A helical minibinder against a Wolbachia DUF1016 protein

A phenylalanine sits midway along a helix of the target, a DUF1016 N-terminal domain-containing protein from unclassified Wolbachia, and both helices of a 77-residue minibinder gather around its ring.

Target sequence: MDIATSLLGDISNLIDRAKNHLATHFNSTLVLLNWEIGFRIDQDILKHKRADYGKRIISQLAKELQIKYGRGFDRASLFRMVQFSKFFPDQEIVATLSQQLSWSHFVEIITISDDLKRSYYLEMCRIELAIFS

Starting binder sequence: NEELIEILKEFEEYLDRMIKKIEELIDIAKGMDDDGNPEVWDKIIKGFEKLLKQAKRLKKIVKKMRKELEEIEKKNQ

Co-folded model of the target and the binder:
């Protein structure tokens, strides 16, 4: 029996488990961050009700974030975060779902305009993740 | 062996990218943590800070393993 082959298998398994642990917690926390960003933008913008003023504020925010942190915070992404917080107003439900669904799953869900199709897609995603858990 | 060393190098690079991204997200969260829902922002920041500690600790371990394997490979070659 080759010790190098057994060690390779053990280390590869450790790396896979570590990546999975980090990715799950990263995705869960990222979803919560994006929800809160969207919620805060919605509260600040909806409260004022001036669409042109709100668009300038969101555009300025996106520009500043994009310069500092890259394309993940462009104007389109910020509006998607706003949509997300409005579609899922209960933060506890988001926290639970984010343990099973990534941000990209949520983005796909919120772009579905038909409420019934969106609910069906969400349930299919949850079932698929539960089967592979 | 060289295959395992390369796998560890690639994992170190993955961890470096994750650490950088987490640090950026912590900065964003702290910049927004000045009103509204302080308990929710604290939860997000602490979540990323825990991940940052875990990723940094894991990087140290992986780097040590890679260097030990490189020394063994050098002695055998």
């Amino acid at each position: 029996m080759d010790i190098a082959t057994s060690l390779l298998g053990d280390i590869s398994n450790l790396i896979d488990r570590a990546k999975n642990h980090l990715a799950t917690h990263f995705n869960s926390t990222l979803v919560l961050l994006n929800w809160e960003i969207g919620f805060r933008i919605d509260q600040d913008i909806l409260k004022h009700k001036r669409a042109d003023y709100g668009k300038r504020i969101i555009s300025q925010l996106a520009k500043e974030l994009q310069i500092k942190y890259g394309r993940g915070f462009d104007r389109a992404s910020l509006f998607r975060m706003v949509q997300f917080s409005k579609f899922f107003p209960d933060q506890e439900i988001v926290a639970t779902l984010s343990q099973q669904l990534s941000w990209s799953h949520f983005v796909e869900i919120i772009t579905i305009s038909d409420d019934l199709k969106r609910s069906y897609y969400l349930e299919m995603c949850r079932i698929e993740l539960a089967i592979f858990s | 062996n060289e295959e395992l060393i390369e796998i560890l190098k690639e994992f170190e690079e993955y961890l470096d990218r994750m650490i950088k991204k987490i640090e950026e997200l912590i900065d964003i969260a702290k910049g927004m943590d000045d009103d509204g829902n302080p308990e929710v922002w604290d939860k997000i920041i602490k979540g990323f800070e825990k991940l940052l500690k875990q990723a940094k600790r894991l990087k140290k371990i992986v780097k040590k393993m890679r260097k030990e394997l490189e020394e063994i490979e050098k002695k055998n070659q």

That residue is target F26, and it meets binder K21, I22, L25, F48 and L51. The binder's first helix runs from target L8 and I11, past K19 and L22, to Y69 and F73. Its connecting loop makes polar contacts with target E36 and R40, and its second helix returns along target L33, L32 and T29.

Each step edits the binder and is compared with the baseline, the best design so far. All structures and outcomes here are computed predictions of the interface, not measurements.

Predicted affinity after M65L stands about level with that of the baseline. Position 65 lies in the second helix, and neither methionine nor leucine keeps a steady contact with the target, so the interface has little reason to respond. The starting design remains the baseline.

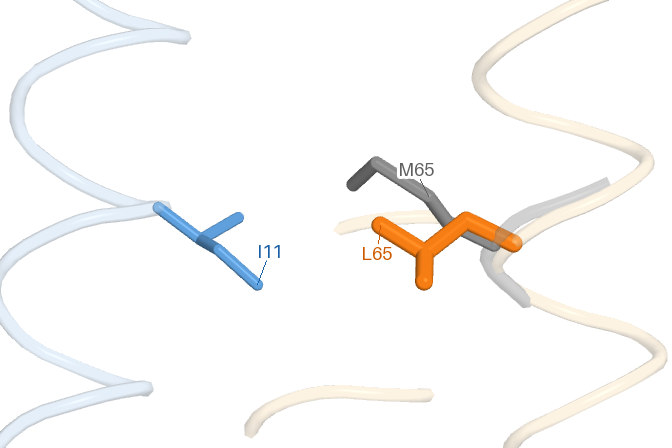
M65L with target I11, showing the old side chain in gray, the new one in orange and the target in blue. Dashes in these pictures mark polar contacts in a single prediction; the discussion ignores those that don't recur across predictions.

Against the baseline, the variant with L4W, F11V, M18V and Q54N loses heavily on predicted affinity. In the baseline, binder L4 rests on target L8 and I11, F11 on target I15 and K19, and M18 on target L22, while Q54 grazes target H21 and L22. The variant cannot be placed reliably. Crowding at position 4 and lost packing at 11 and 18 are plausible causes, but the edits cannot be separated, and none is kept.

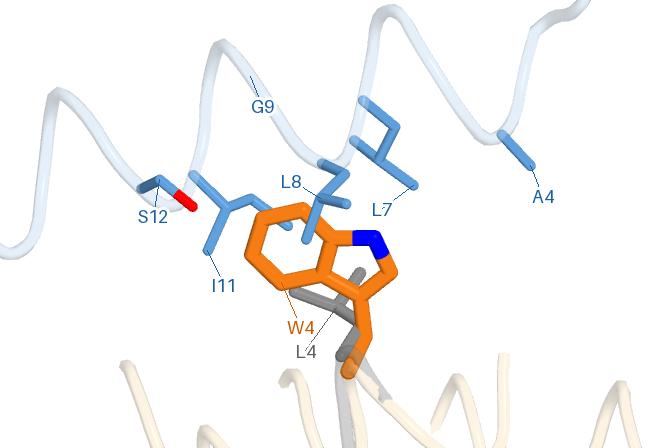
L4W, with the variant laid onto the earlier pose, near target L7, L8, I11 and S12.

For N1R, D27P, I28N and F48K together, the prediction is a decline in affinity from the baseline. Binder N1 has no stable partner, but D27 lies against target Y69, I28 against target Y69 and F73, and F48 against target F26, T29 and L33. No dependable binding mode emerges. Making two hydrophobic contacts polar could account for that, as could a proline within a helix. The set is dropped.

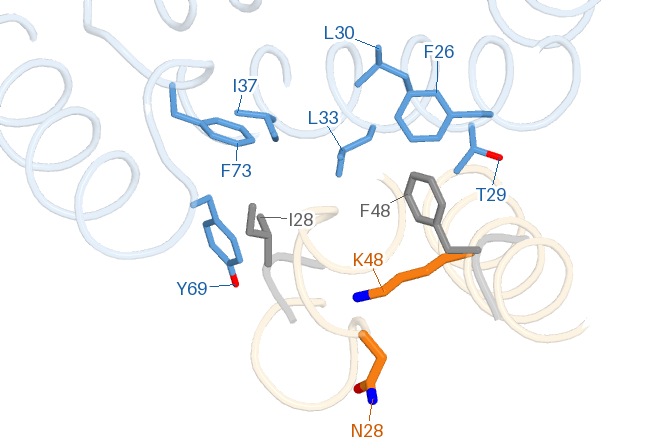
F48K and I28N with target F26, T29, L33, Y69 and F73.

Modelling L15Q against the target places it far below the baseline. Binder L15, in the first helix, only brushes target L22, yet with glutamine there the binder's placement becomes uncertain. So small a contact does not explain the loss. The leucine may instead help hold the binder's own helices together, and it stays.

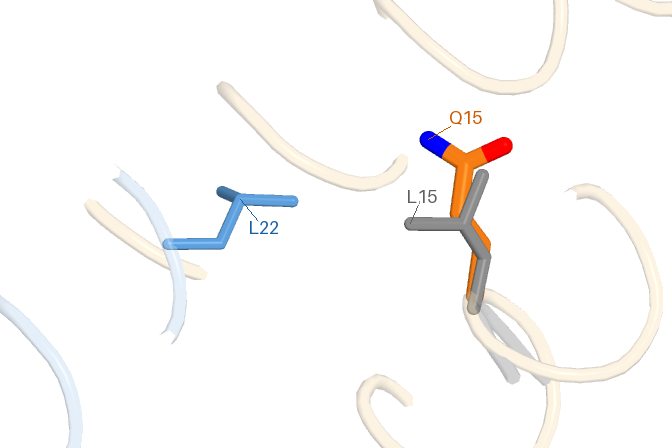
L15Q beside target L22.

Versus the baseline, the variant with L4M, N37Y, I44Y and Q54N is predicted to be a much weaker binder. It alters the packing of binder L4 on target L8 and I11, the hydrogen bond from binder N37 to target E36, the seat of binder I44 on target L32, L33 and E36, and the marginal contacts of binder Q54. Tyrosine may be too bulky at 37 or 44, but without a trustworthy pose or single edits that is conjecture. None carries forward.

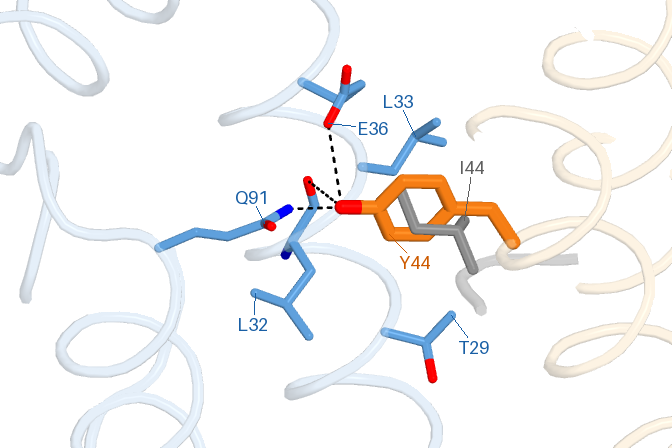
I44Y with target T29, L32, L33, E36 and Q91.

Computed affinity after Y14R stands far below that of the baseline. Binder Y14, in the first helix, lies against target K19, and the arginine variant finds no convincing pose. An aromatic ring suits both the hydrocarbon stem and the charge of a lysine, whereas arginine presumably brings repulsion. The edit is discarded.

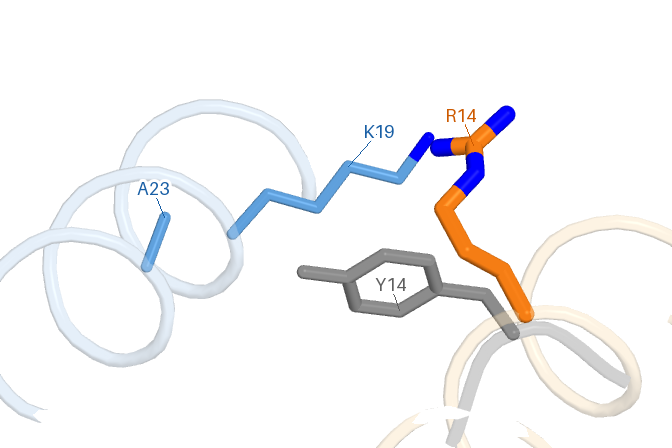
Y14R, with the variant laid onto the earlier pose, near target K19 and A23.

Against the baseline, the D35I variant roughly ties on predicted affinity. The loop aspartate gives up its salt bridge to target R40, and the isoleucine just reaches target D44. Other contacts shuffle: binder D27 gains a backbone hydrogen bond to target Y69, for example, while binder M32 loses one to target R40. Either the salt bridge is worth little or the changes cancel. The baseline keeps D35.

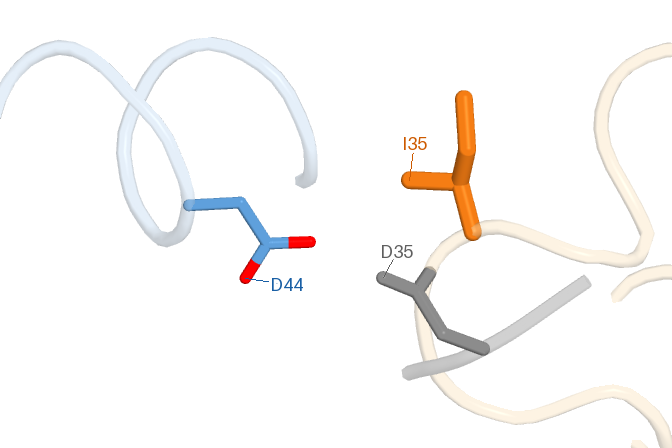
D35I, with the old binder laid onto the new pose, beside target D44.

For Y14W, the prediction is an improvement in affinity over the baseline. The tryptophan keeps the contact with target K19 and extends to target L22, although binder M18 loses its packing on that leucine. The larger ring probably helps by covering both target residues with one rigid surface. W14 joins the baseline.

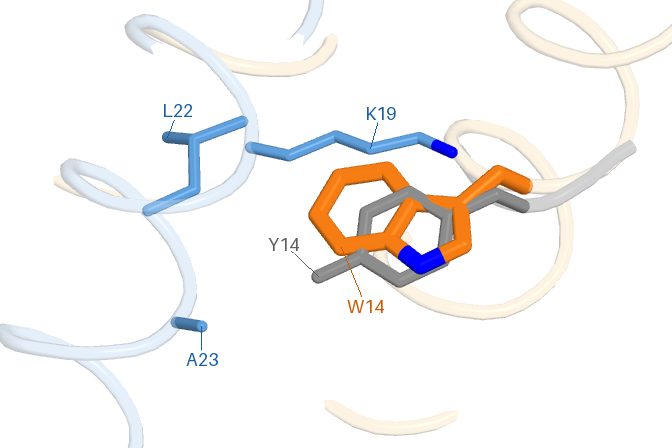
Y14W with target K19, L22 and A23.

Modelling E24Q against the target places it above the baseline. This first-helix position leans on target Y69 before and after, so the contacts do not explain the gain. A neutral amide may simply be easier than a carboxylate to shield from water against an aromatic ring. Q24 is carried forward with W14.

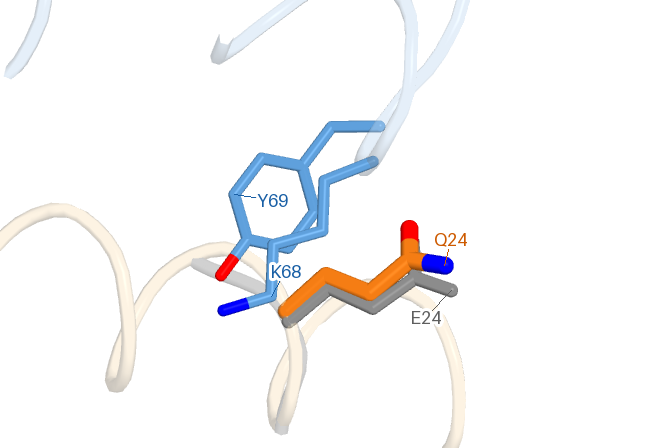
E24Q with target K68 and Y69.

Versus the baseline, the L15I variant is expected to bind far more weakly. The light touch on target L22 disappears, and binder E3, near the start of the same helix, comes off target L8. Since isoleucine and glutamine both fare badly, hydrophobicity alone seems insufficient here, and the shape of leucine may set how the helix sits. L15 is retained.

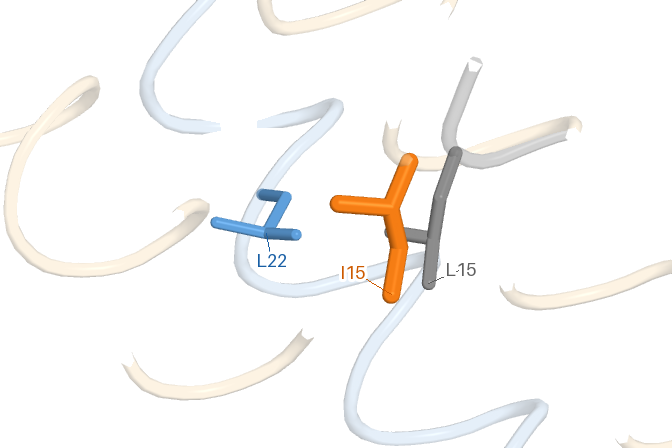
L15I beside target L22.

Predicted affinity after I28L stands above that of the baseline. Near the end of the first helix, both isomers nestle against target Y69 and F73. With leucine, binder D27 gains a hydrogen bond to target Y69, while binder L25 loses its packing on target L30. Moving the branch outward by one carbon may give a better fit to the aromatic pair. The baseline now includes L28.

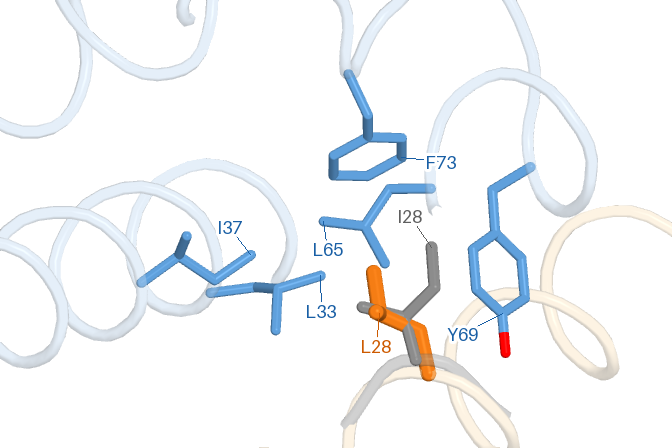
I28L with target L33, I37, L65, Y69 and F73.

Against the baseline, the A29D variant loses by a wide margin on computed affinity. Binder A29, late in the first helix, scarcely reaches target L33, whereas the aspartate presses against it. That closer contact puts a charge on a hydrophobic side chain, probably at a steep cost in lost hydration. Alanine stays.

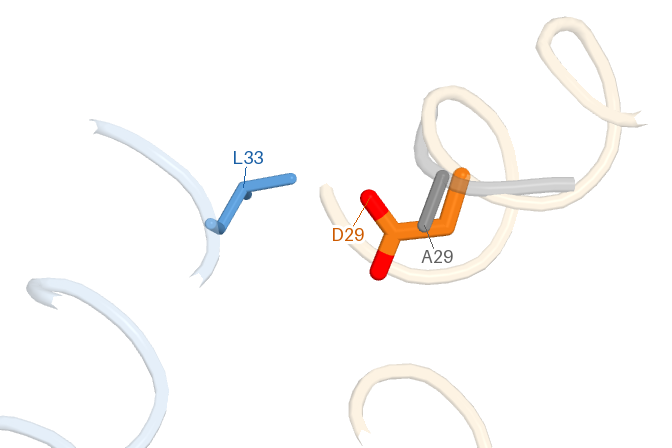
A29D beside target L33.

For I7T, the prediction is no real departure from the baseline's affinity. Binder I7, early in the first helix, sits on target L8, while threonine only skims target L8, S12 and I15. The salt bridge from binder D34 to target R40 also goes. Neither contact appears essential, and this step leaves the baseline as it is.

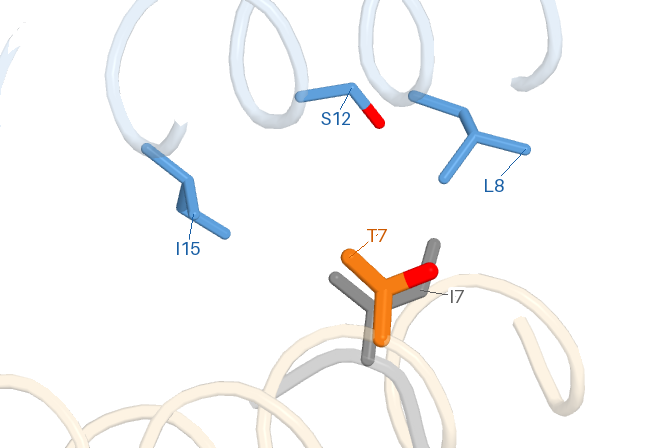
I7T with target L8, S12 and I15.

Modelling Q24F against the target places it below the baseline. In the current baseline, binder Q24 lightly touches target K68 and Y69. Phenylalanine lies more firmly on that tyrosine, but the hydrogen bond from binder D27 to target Y69 is lost. The ring may disturb a polar arrangement worth more than the added packing. Q24 is kept.

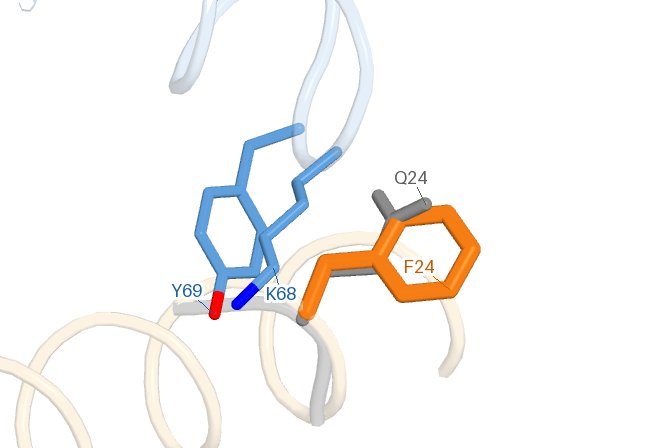
Q24F with target K68 and Y69.

Versus the baseline, the L8M variant is predicted to be about as good a binder. The binder's own L8, in the first helix, makes glancing contact with target I15, and methionine makes none that persists. There seems to be little to lose here, and the edit is not adopted.

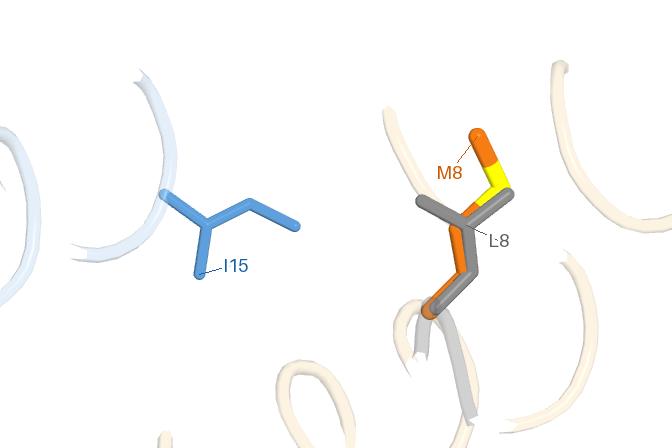
Binder edit L8M beside target I15.

Computed affinity after G31S, V40L, W41K and G47N stands above that of the baseline. Binder S31 grazes target Y69, where glycine has no steady contact. In the second helix, V40 meets target E36 and Q91, whereas L40 reaches target L32, W35 and Q91, a more hydrophobic setting. Binder K41 gives up the tryptophan's contacts with target L33 and E36, and N47 settles on target T29, which glycine hardly touches.

The loop adjusts too. Binder D33 replaces D34 in the salt bridge to target R40, binder N37 adds a backbone hydrogen bond to target E36, and binder M32 gains packing on that glutamate while losing its backbone hydrogen bond to target R40. Further along, binder F48 comes off target L33. No single edit can take the credit, and all four are kept.

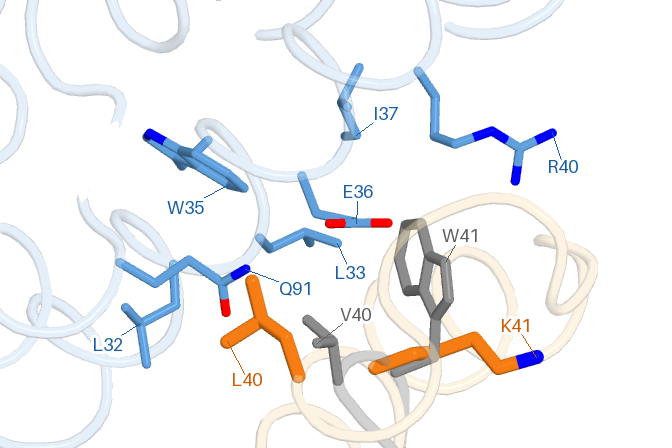
V40L and W41K with target L32, L33, W35, E36 and Q91.

The best design overall thus carries Y14W, E24Q, I28L, G31S, V40L, W41K and G47N. It is predicted to bind far better than the starting design, and its interface is modelled with confidence.

Final binder sequence: NEELIEILKEFEEWLDRMIKKIEQLIDLAKSMDDDGNPELKDKIIKNFEKLLKQAKRLKKIVKKMRKELEEIEKKNQ

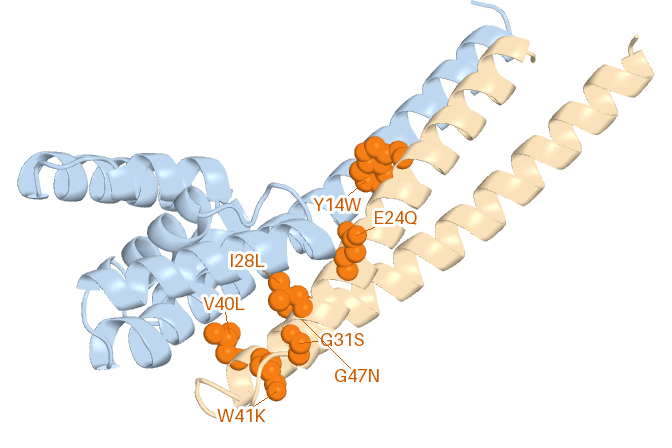
The final complex, with the target in pale blue, the binder in pale orange and side chains that differ from the start as orange spheres.

Against this target, the predictions favor a long hydrophobic face. Binder L4 and F11 cover the stretch from target L8 to K19, binder M18, K21, I22, L25, F48 and L51 surround target F26, and binder L40 and I44 lie around target L32. Those assignments rest mainly on the structures, since none of these positions is edited alone. Single edits favor a large aromatic at binder position 14 to span target K19 and L22, a neutral amide at 24 beside target Y69, and leucine at 28 against target Y69 and F73. They also favor keeping leucine at 15 and alanine at 29, slight as their contacts are.

The binder's loop supplies polar partners for target E36 and R40, through N37 and D33 in the final design, although its salt bridges appear exchangeable. Binder positions 7, 8, 35 and 65 tolerate the substitutions tried. The predictions argue against a positive charge facing target K19, a carboxylate against target L33, phenylalanine at binder position 24, and even as modest a change as isoleucine for binder L15.